# Mutating a nanobody against dephospho-CoA kinase

The target is dephospho-CoA kinase from Zetaproteobacteria: MSRLRRIGLTGGIGSGKSTAASMFRELGVPVLDLDRVGHAVTMPDSEGLKALVQAFGERICHTDGSLNRRALADYCFADAERTAQLNSIIHPLIWQQEELWLARQQADYALIEASVLLESGGASRMDQVVVLLADESLRLQRVLSRGRHDKTAFRAIVARQCDDAMRRRLASYIIDNNGDLAALRDQVGRVHTQLLLC

The starting nanobody binder, numbered sequentially along its chain: QVQLVESGGGSVQAGGSLRLSCAASGSTSSIYPMGWYRQAPGKQRELVAAINNDGSPVYADFVKGRFTISRDNAKNTVYLQMNSLKPEDTAVYYCKAASSYRPLRRGGYRYWGQGTQVTVSS

In silico complex, binder last:
Amino acid sequence: MSRLRRIGLTGGIGSGKSTAASMFRELGVPVLDLDRVGHAVTMPDSEGLKALVQAFGERICHTDGSLNRRALADYCFADAERTAQLNSIIHPLIWQQEELWLARQQADYALIEASVLLESGGASRMDQVVVLLADESLRLQRVLSRGRHDKTAFRAIVARQCDDAMRRRLASYIIDNNGDLAALRDQVGRVHTQLLLC
Amino acid sequence: QVQLVESGGGSVQAGGSLRLSCAASGSTSSIYPMGWYRQAPGKQRELVAAINNDGSPVYADFVKGRFTISRDNAKNTVYLQMNSLKPEDTAVYYCKAASSYRPLRRGGYRYWGQGTQVTVSS
Repeated sequence: MSRLRRIGLTGGIGSGKSTAASMFRELGVPVLDLDRVGHAVTMPDSEGLKALVQAFGERICHTDGSLNRRALADYCFADAERTAQLNSIIHPLIWQQEELWLARQQADYALIEASVLLESGGASRMDQVVVLLADESLRLQRVLSRGRHDKTAFRAIVARQCDDAMRRRLASYIIDNNGDLAALRDQVGRVHTQLLLC
Repeated sequence: QVQLVESGGGSVQAGGSLRLSCAASGSTSSIYPMGWYRQAPGKQRELVAAINNDGSPVYADFVKGRFTISRDNAKNTVYLQMNSLKPEDTAVYYCKAASSYRPLRRGGYRYWGQGTQVTVSS
């Protein structure tokens, strides 16, 4: 192969995507978290923050000049044109970091972990996609136990995400995360063996 | 650099058993998983079973407990014990092996055997 295989890792809120990513890391698989890359490309003094301020004004910043992520989201996601402009600035920066990171990896394959991989059309950049599925009631229970979102916030996020039918259609491998950590680790191991063989 | 030699194919009546073997030779120290694929006429090649270096197996759903994959790491050989064979199992069975990453190749190599015919008569 002339290019390292990139494998998408995604799942709905509360599906256990980050836990599965950690298990792949334990197996020696390099994993890039695109959500953290998105955060990094908009840190103070970054090219991303400068481009966002030029496009949307200082209303998207705190008084110290750092990005106010809630203000950005409130300003942009109420308007389809602003959302498209935001993505046109941010996506190329994220994708550039993804390519640079991939070029440095010496591995059998690499995982690209993203919350909105399918919703953003990112599956087309992946050689294969691993999808975490779990029953919605269990996902809700997990999200509530973590305390970051209430039921209303969970439902709003689910409404913006792909449904399980679309996830199954786009998946190369499915991990059903309805059991305990041992069951998840076993499924991760089986997917890993198949990815190494493929 | 790696050659896979398959054996054990043949013809058998429905309900019968066959044991496939695949021996890897050459630069085998970097071989990681091994497995079996099959291809029936007019169908796509599909995974049957795979096995990691630690002996952890993976099976396709259609196997339903009828086949057992095993591995002898000292001999670099993988086996597929096929029991309760059905006419639907008729196919060419291919051994596959993957090597670990090599720095200058940006990934591991994939090796295929030439295949062995399995025919199950009703």

All structures and effects here are computed rather than measured, by comparing the predicted interfaces of the variants.

## Round 1: Y101->G

Y101->G in CDR3 sharply lowers predicted affinity. The tyrosine lies against the target's Q106, A107 and D108, and its backbone hydrogen-bonds to D108. The glycine variant cannot be placed reliably, perhaps because it gives up the ring's contact surface and loosens the loop.

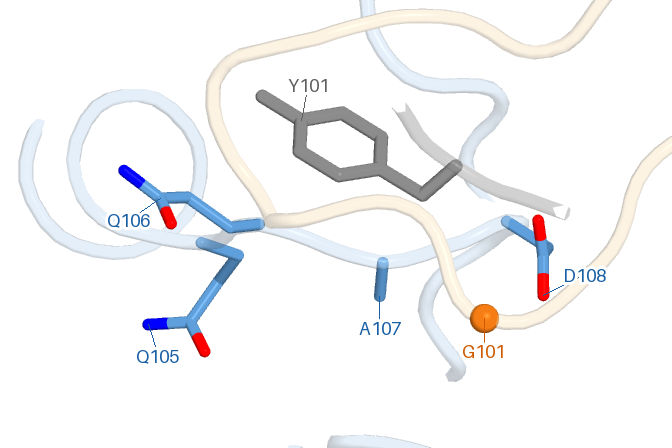
Y101->G overlaid on the earlier pose, with the old side chain gray, the new residue orange and target Q105 to D108 blue. The close-ups each come from a single predicted structure, whose polar contacts are dashed; only those that persist from model to model count as bonds in the text.

## Round 2: I31->L, Y101->G and P103->G

With I31->L in CDR1 and Y101->G and P103->G in CDR3, predicted affinity increases. Position 31 makes no lasting contact either way. G101 retains the backbone hydrogen bond to target D108, G103 grazes target Q106, and the binder's G108 gains a backbone hydrogen bond to target S2.

Since Y101->G alone is costly, one or both companions evidently compensate, possibly by letting CDR3 settle differently. All three carry forward in the running best.

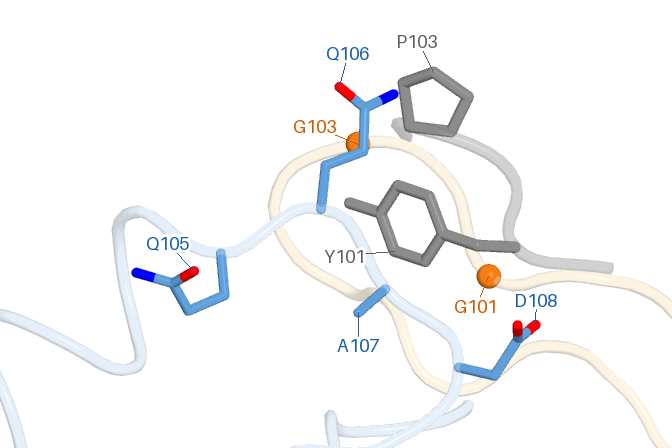
Y101->G and P103->G beside target Q105, Q106, A107 and D108.

## Round 3: R110->K

R110->K in CDR3 leaves predicted binding essentially unchanged. The arginine hydrogen-bonds to the backbone of target L196, L197 and C198, despite the like charge of target R5 nearby. Lysine loses those bonds but rests against L197, so a long, positive side chain may be enough. The running best keeps arginine.

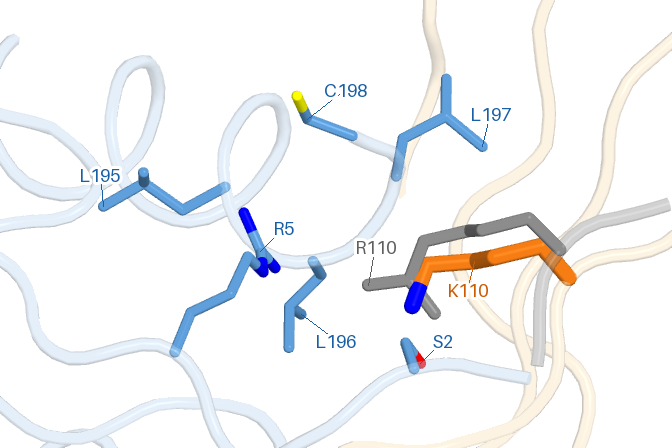
R110->K with target R5 and L195 to C198.

## Round 4: R110->L

The modelled interaction gets much weaker with R110->L. Leucine cannot donate arginine's hydrogen bonds to the target backbone, and no dependable pose emerges. Removing the repulsion from target R5 apparently does not make up for losing a long, charged group.

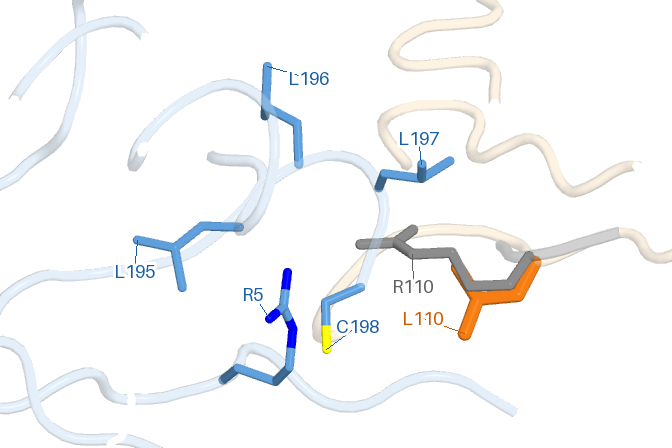
R110->L overlaid on the earlier pose near target R5 and L195 to C198.

## Round 5: A97->F

A97->F, at the base of CDR3, is predicted to destabilize the complex severely. Alanine only brushes target L197, and the phenylalanine variant has no trustworthy placement. That slight contact explains little, but the ring may crowd the foot of the loop.

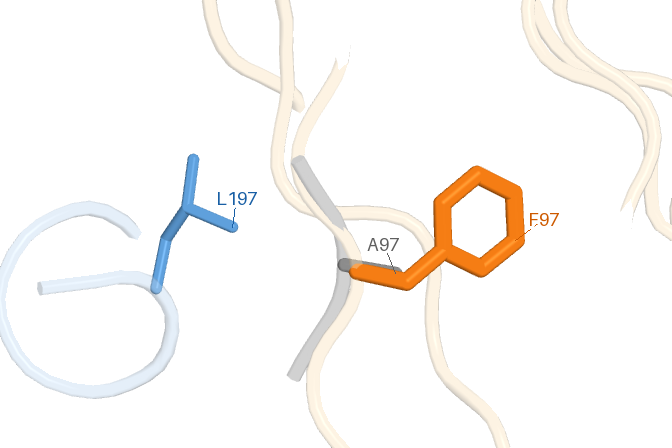
A97->F overlaid on the earlier pose beside target L197.

## Round 6: M34->E

Predicted affinity is far lower after M34->E in CDR1. Methionine makes only marginal contact with target L197, yet glutamate leaves the binding mode uncertain. This position usually faces a nanobody's core, so a buried charge may be disturbing the binder itself.

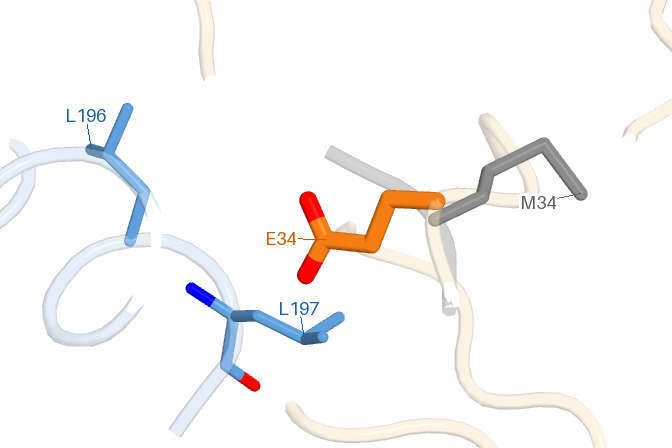
M34->E overlaid on the earlier pose near target L196 and L197.

## Round 7: P33->A

P33->A in CDR1 improves predicted binding. Proline sits against target L196 and L197, whereas alanine meets T193 and L197 as the binder shifts. The binder's Y32 now reaches target L27 and H192, and framework Y37 hydrogen-bonds to the L197 backbone. In exchange, the binder's L47, V58 and A98 lose contact with target Q194, T193 and L197, respectively.

The smaller residue seems to seat CDR1 better on the target's terminal helix, and A33 joins the running best.

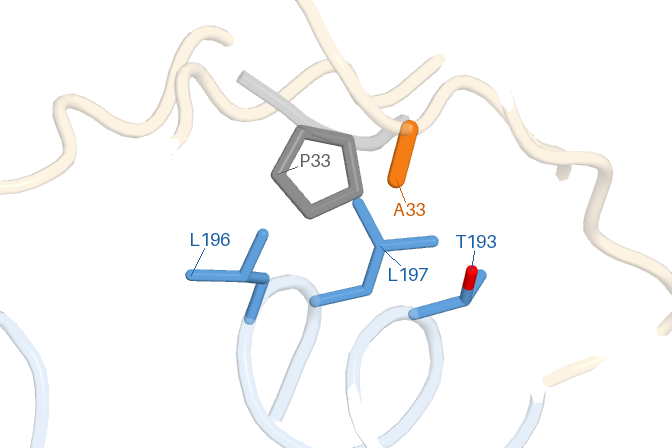
P33->A against target T193, L196 and L197.

## Round 8: R110->S

Predicted affinity decreases with R110->S. Arginine here hydrogen-bonds to the backbone of target L196 and C198, while serine makes no persistent contact. Taken with lysine and leucine, this suggests that the position needs both reach and positive charge.

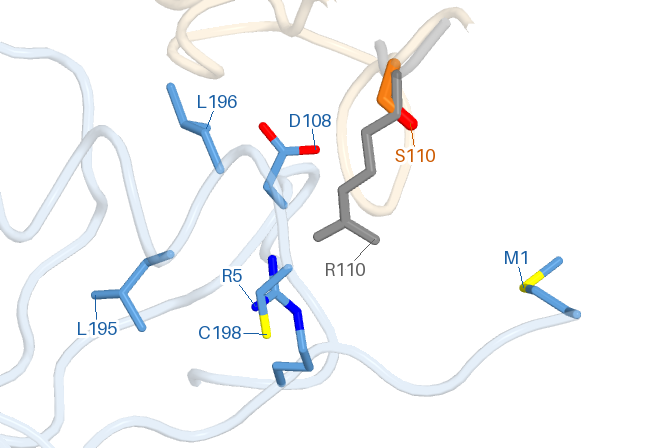
R110->S with target R5, D108, L195, L196 and C198.

## Round 9: N52->Q, P57->Y and G107->S

Combining N52->Q and P57->Y in CDR2 with G107->S in CDR3 greatly reduces predicted binding. Q52 replaces faint contacts around target T193 with a hydrogen bond to it and a contact with L196. Y57 loses proline's backbone hydrogen bond to target R190. S107, where glycine only skimmed the target, bonds to the target's R3 backbone and touches its D108.

The binder also shifts, with Y32 leaving target L27 and H192 for D108, and A33 leaving T193. The new bonds may not repay this displacement of CDR1.

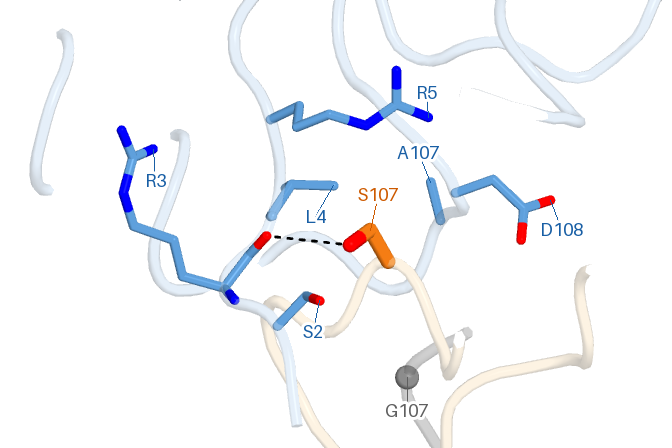
G107->S, with the old binder overlaid on the new pose, near target R3 and D108.

## Round 10: N52->Q

N52->Q alone also makes the modelled interaction much weaker. Asparagine lightly touches target G189, R190 and T193, and the glutamine variant finds no convincing pose. An extra methylene may be too much this close to the helix. This mutation could account for round 9, though that does not clear its companions.

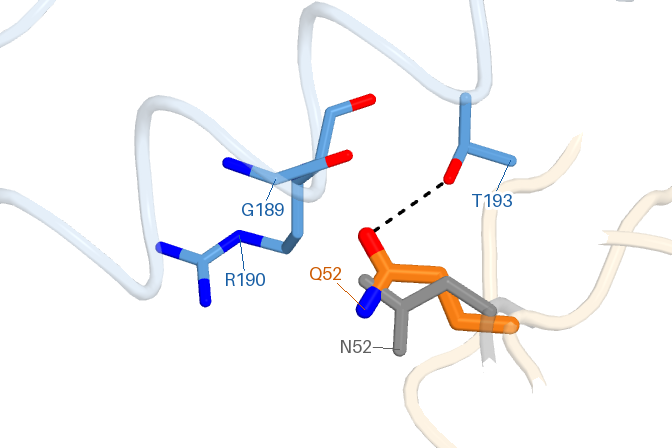
N52->Q beside target G189, R190 and T193.

## Round 11: Y32->D, A33->K and G103->P

Together, Y32->D, A33->K and G103->P cause a steep fall in predicted affinity. The binder's Y32 covers target L27, H192 and L196, its A33 meets T193 and L197, and G103 has no stable contact. The variant cannot be positioned with confidence. Charges on this largely nonpolar patch are a plausible cause, but the restored proline may also contribute.

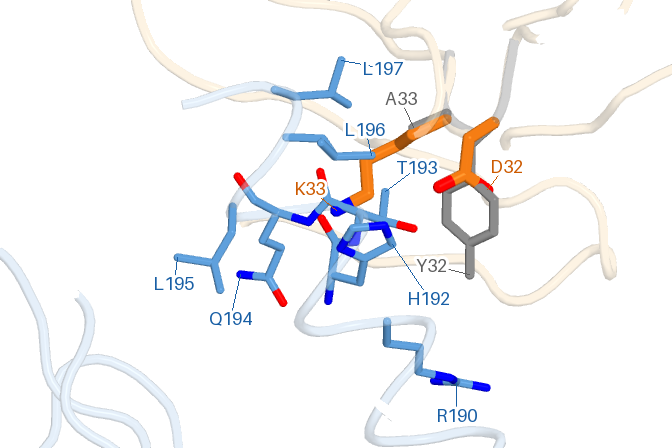
Y32->D and A33->K overlaid on the earlier pose along target H192 to L197.

## Round 12: L104->V

Predicted binding is about the same with L104->V in CDR3. Leucine has no consistent target contact and valine just grazes target Q106, so there seems little to gain or lose. The running best retains leucine.

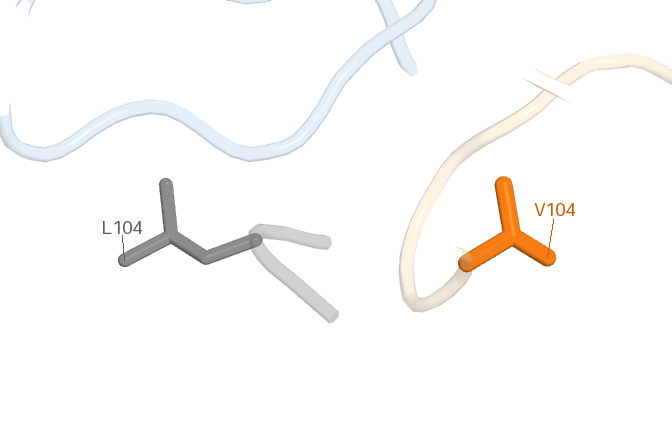
L104->V, with the old binder overlaid on the new pose and no target residue near enough to draw.

## Round 13: S99->P

S99->P in CDR3 is predicted to stabilize the complex. Both residues only skim target L196, and the gains lie elsewhere. The binder's A33 now contacts L196, while its L104 rests on target A107 and forms a backbone-to-backbone hydrogen bond with it. Proline restricts backbone rotation and may hold CDR3 in a favorable shape. This variant becomes the running best.

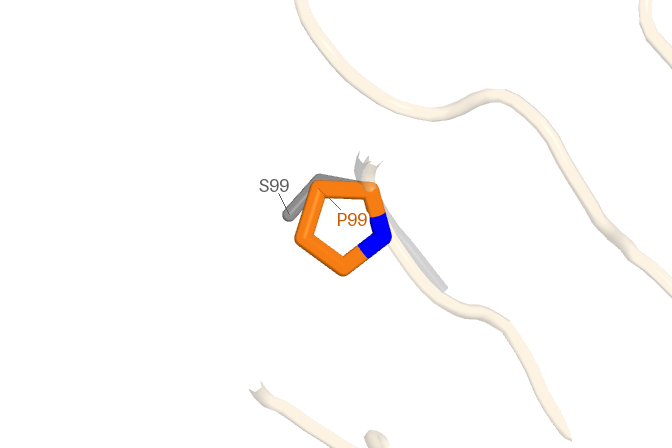
S99->P, with no target residue near enough to draw.

## Round 14: N52->S, S56->I and R110->L

Predicted affinity is much lower with N52->S and S56->I in CDR2 plus R110->L, and the pose becomes unreliable. N52 makes only light contacts, but isoleucine cannot keep S56's hydrogen bond to target D186. Leucine forfeits R110's bonds to the target backbone and the salt bridge it now makes with target D108. Round 4 suggests that R110->L could suffice, leaving the CDR2 effects unresolved.

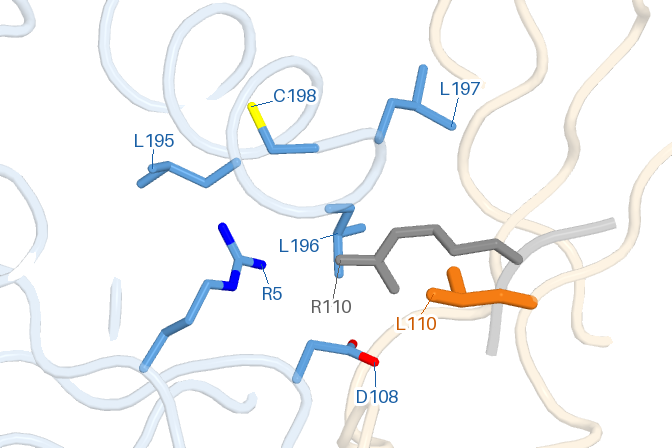
R110->L with target R5, D108 and L195 to C198.

## Round 15: N52->S, S56->K and G107->K

The combination of N52->S, S56->K and G107->K is predicted to destabilize the complex strongly. S52 stays in faint contact with target T193, and K56 turns the hydrogen bond to target D186 into a salt bridge. K107 trades glycine's backbone pairing with target A107 for a bond to the C198 backbone.

Although CDR3 gains other hydrogen bonds, Y32 loses target L27 and A33 loses T193 and L196. The polar gains apparently cannot offset these losses, though no single mutation can be blamed.

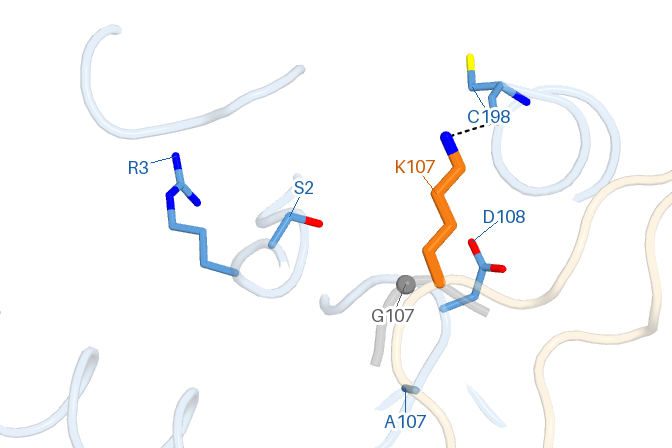
G107->K near target A107, D108 and C198.

## Round 16: P57->L

P57->L in CDR2 lowers predicted affinity by a wide margin. Proline's backbone hydrogen bond to target R190 dwindles to a glancing contact. The binder's L47, N52 and A98 pick up contacts, but again Y32 loses target L27 and A33 loses T193 and L196. Proline may fix a CDR2 shape that also keeps CDR1 seated, which would fit the tyrosine variant in round 9.

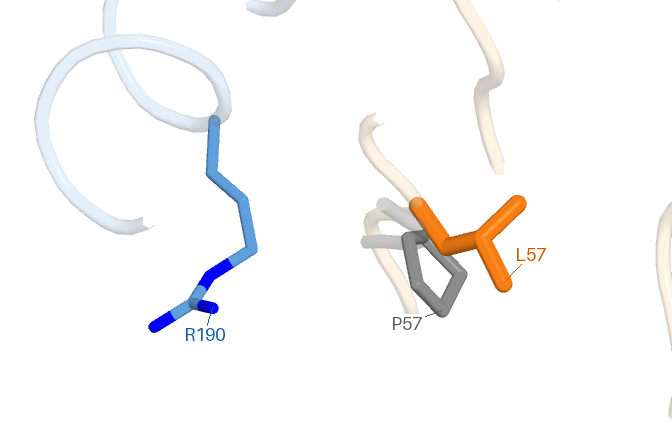
P57->L beside target R190.

## Round 17: A97->L

With A97->L, the modelled interaction gets far weaker. Alanine's slight contact with target L197 gives way to an unresolved pose. As with phenylalanine, the likely problem is too much bulk at the base of CDR3.

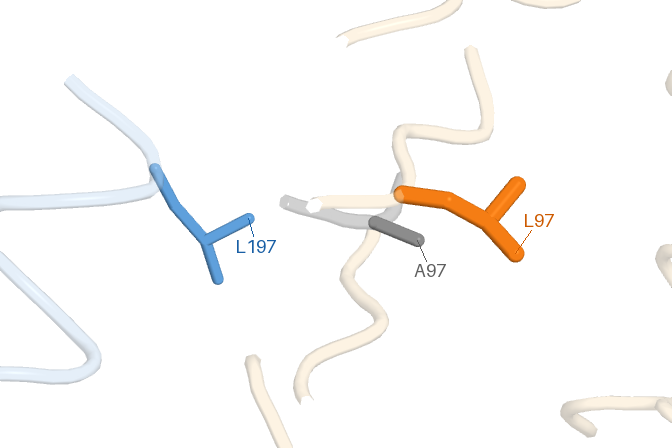
A97->L overlaid on the earlier pose beside target L197.

## The overall best design

The round 13 design is the best, carrying I31->L, P33->A, S99->P, Y101->G and P103->G. Its predicted affinity is far higher than that of the start, and its interface is modelled with confidence.

Its sequence is: QVQLVESGGGSVQAGGSLRLSCAASGSTSSLYAMGWYRQAPGKQRELVAAINNDGSPVYADFVKGRFTISRDNAKNTVYLQMNSLKPEDTAVYYCKAAPSGRGLRRGGYRYWGQGTQVTVSS

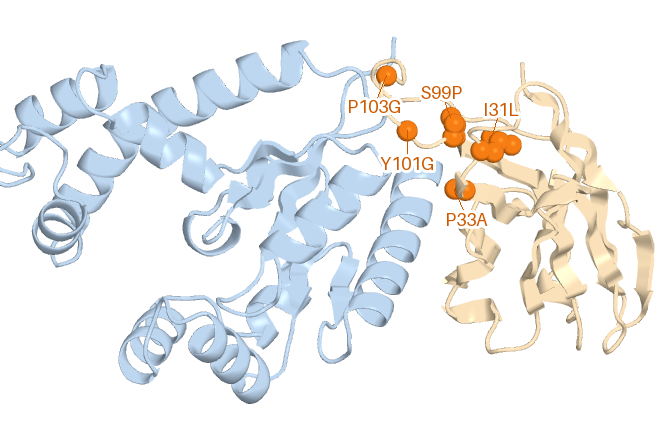
The final complex, with the target pale blue, the binder pale orange and side chains that differ from the start as orange spheres.

## What this target wants

The predictions favor a binder that covers the target's terminal helix, especially L196 and L197. On the binder, aromatic Y32 spans target L27, H192 and L196, and small A33 fits against T193 and both helix leucines. Y37, K96 and R110 donate hydrogen bonds to the backbone at the helix end. Position 110 does best long and positive, as arginine or lysine.

Further along the helix, the binder's S56 and the backbone of P57 hydrogen-bond to target D186 and R190, with V58 against R190 and Q194. In CDR3, S100 bonds to target L27 and H192, while L104, R106 and G107 engage the target's L102 to A107 stretch, largely through its backbone. Proline is favored at binder positions 57 and 99, and G101 only together with the other round 2 mutations.

The predictions argue against bulk at binder position 97, glutamate at 34, glutamine at 52, leucine or serine at 110 and, less certainly, charges at 32 and 33. Variants that gain polar contacts while pulling CDR1 off its hydrophobic patch consistently have lower predicted affinity.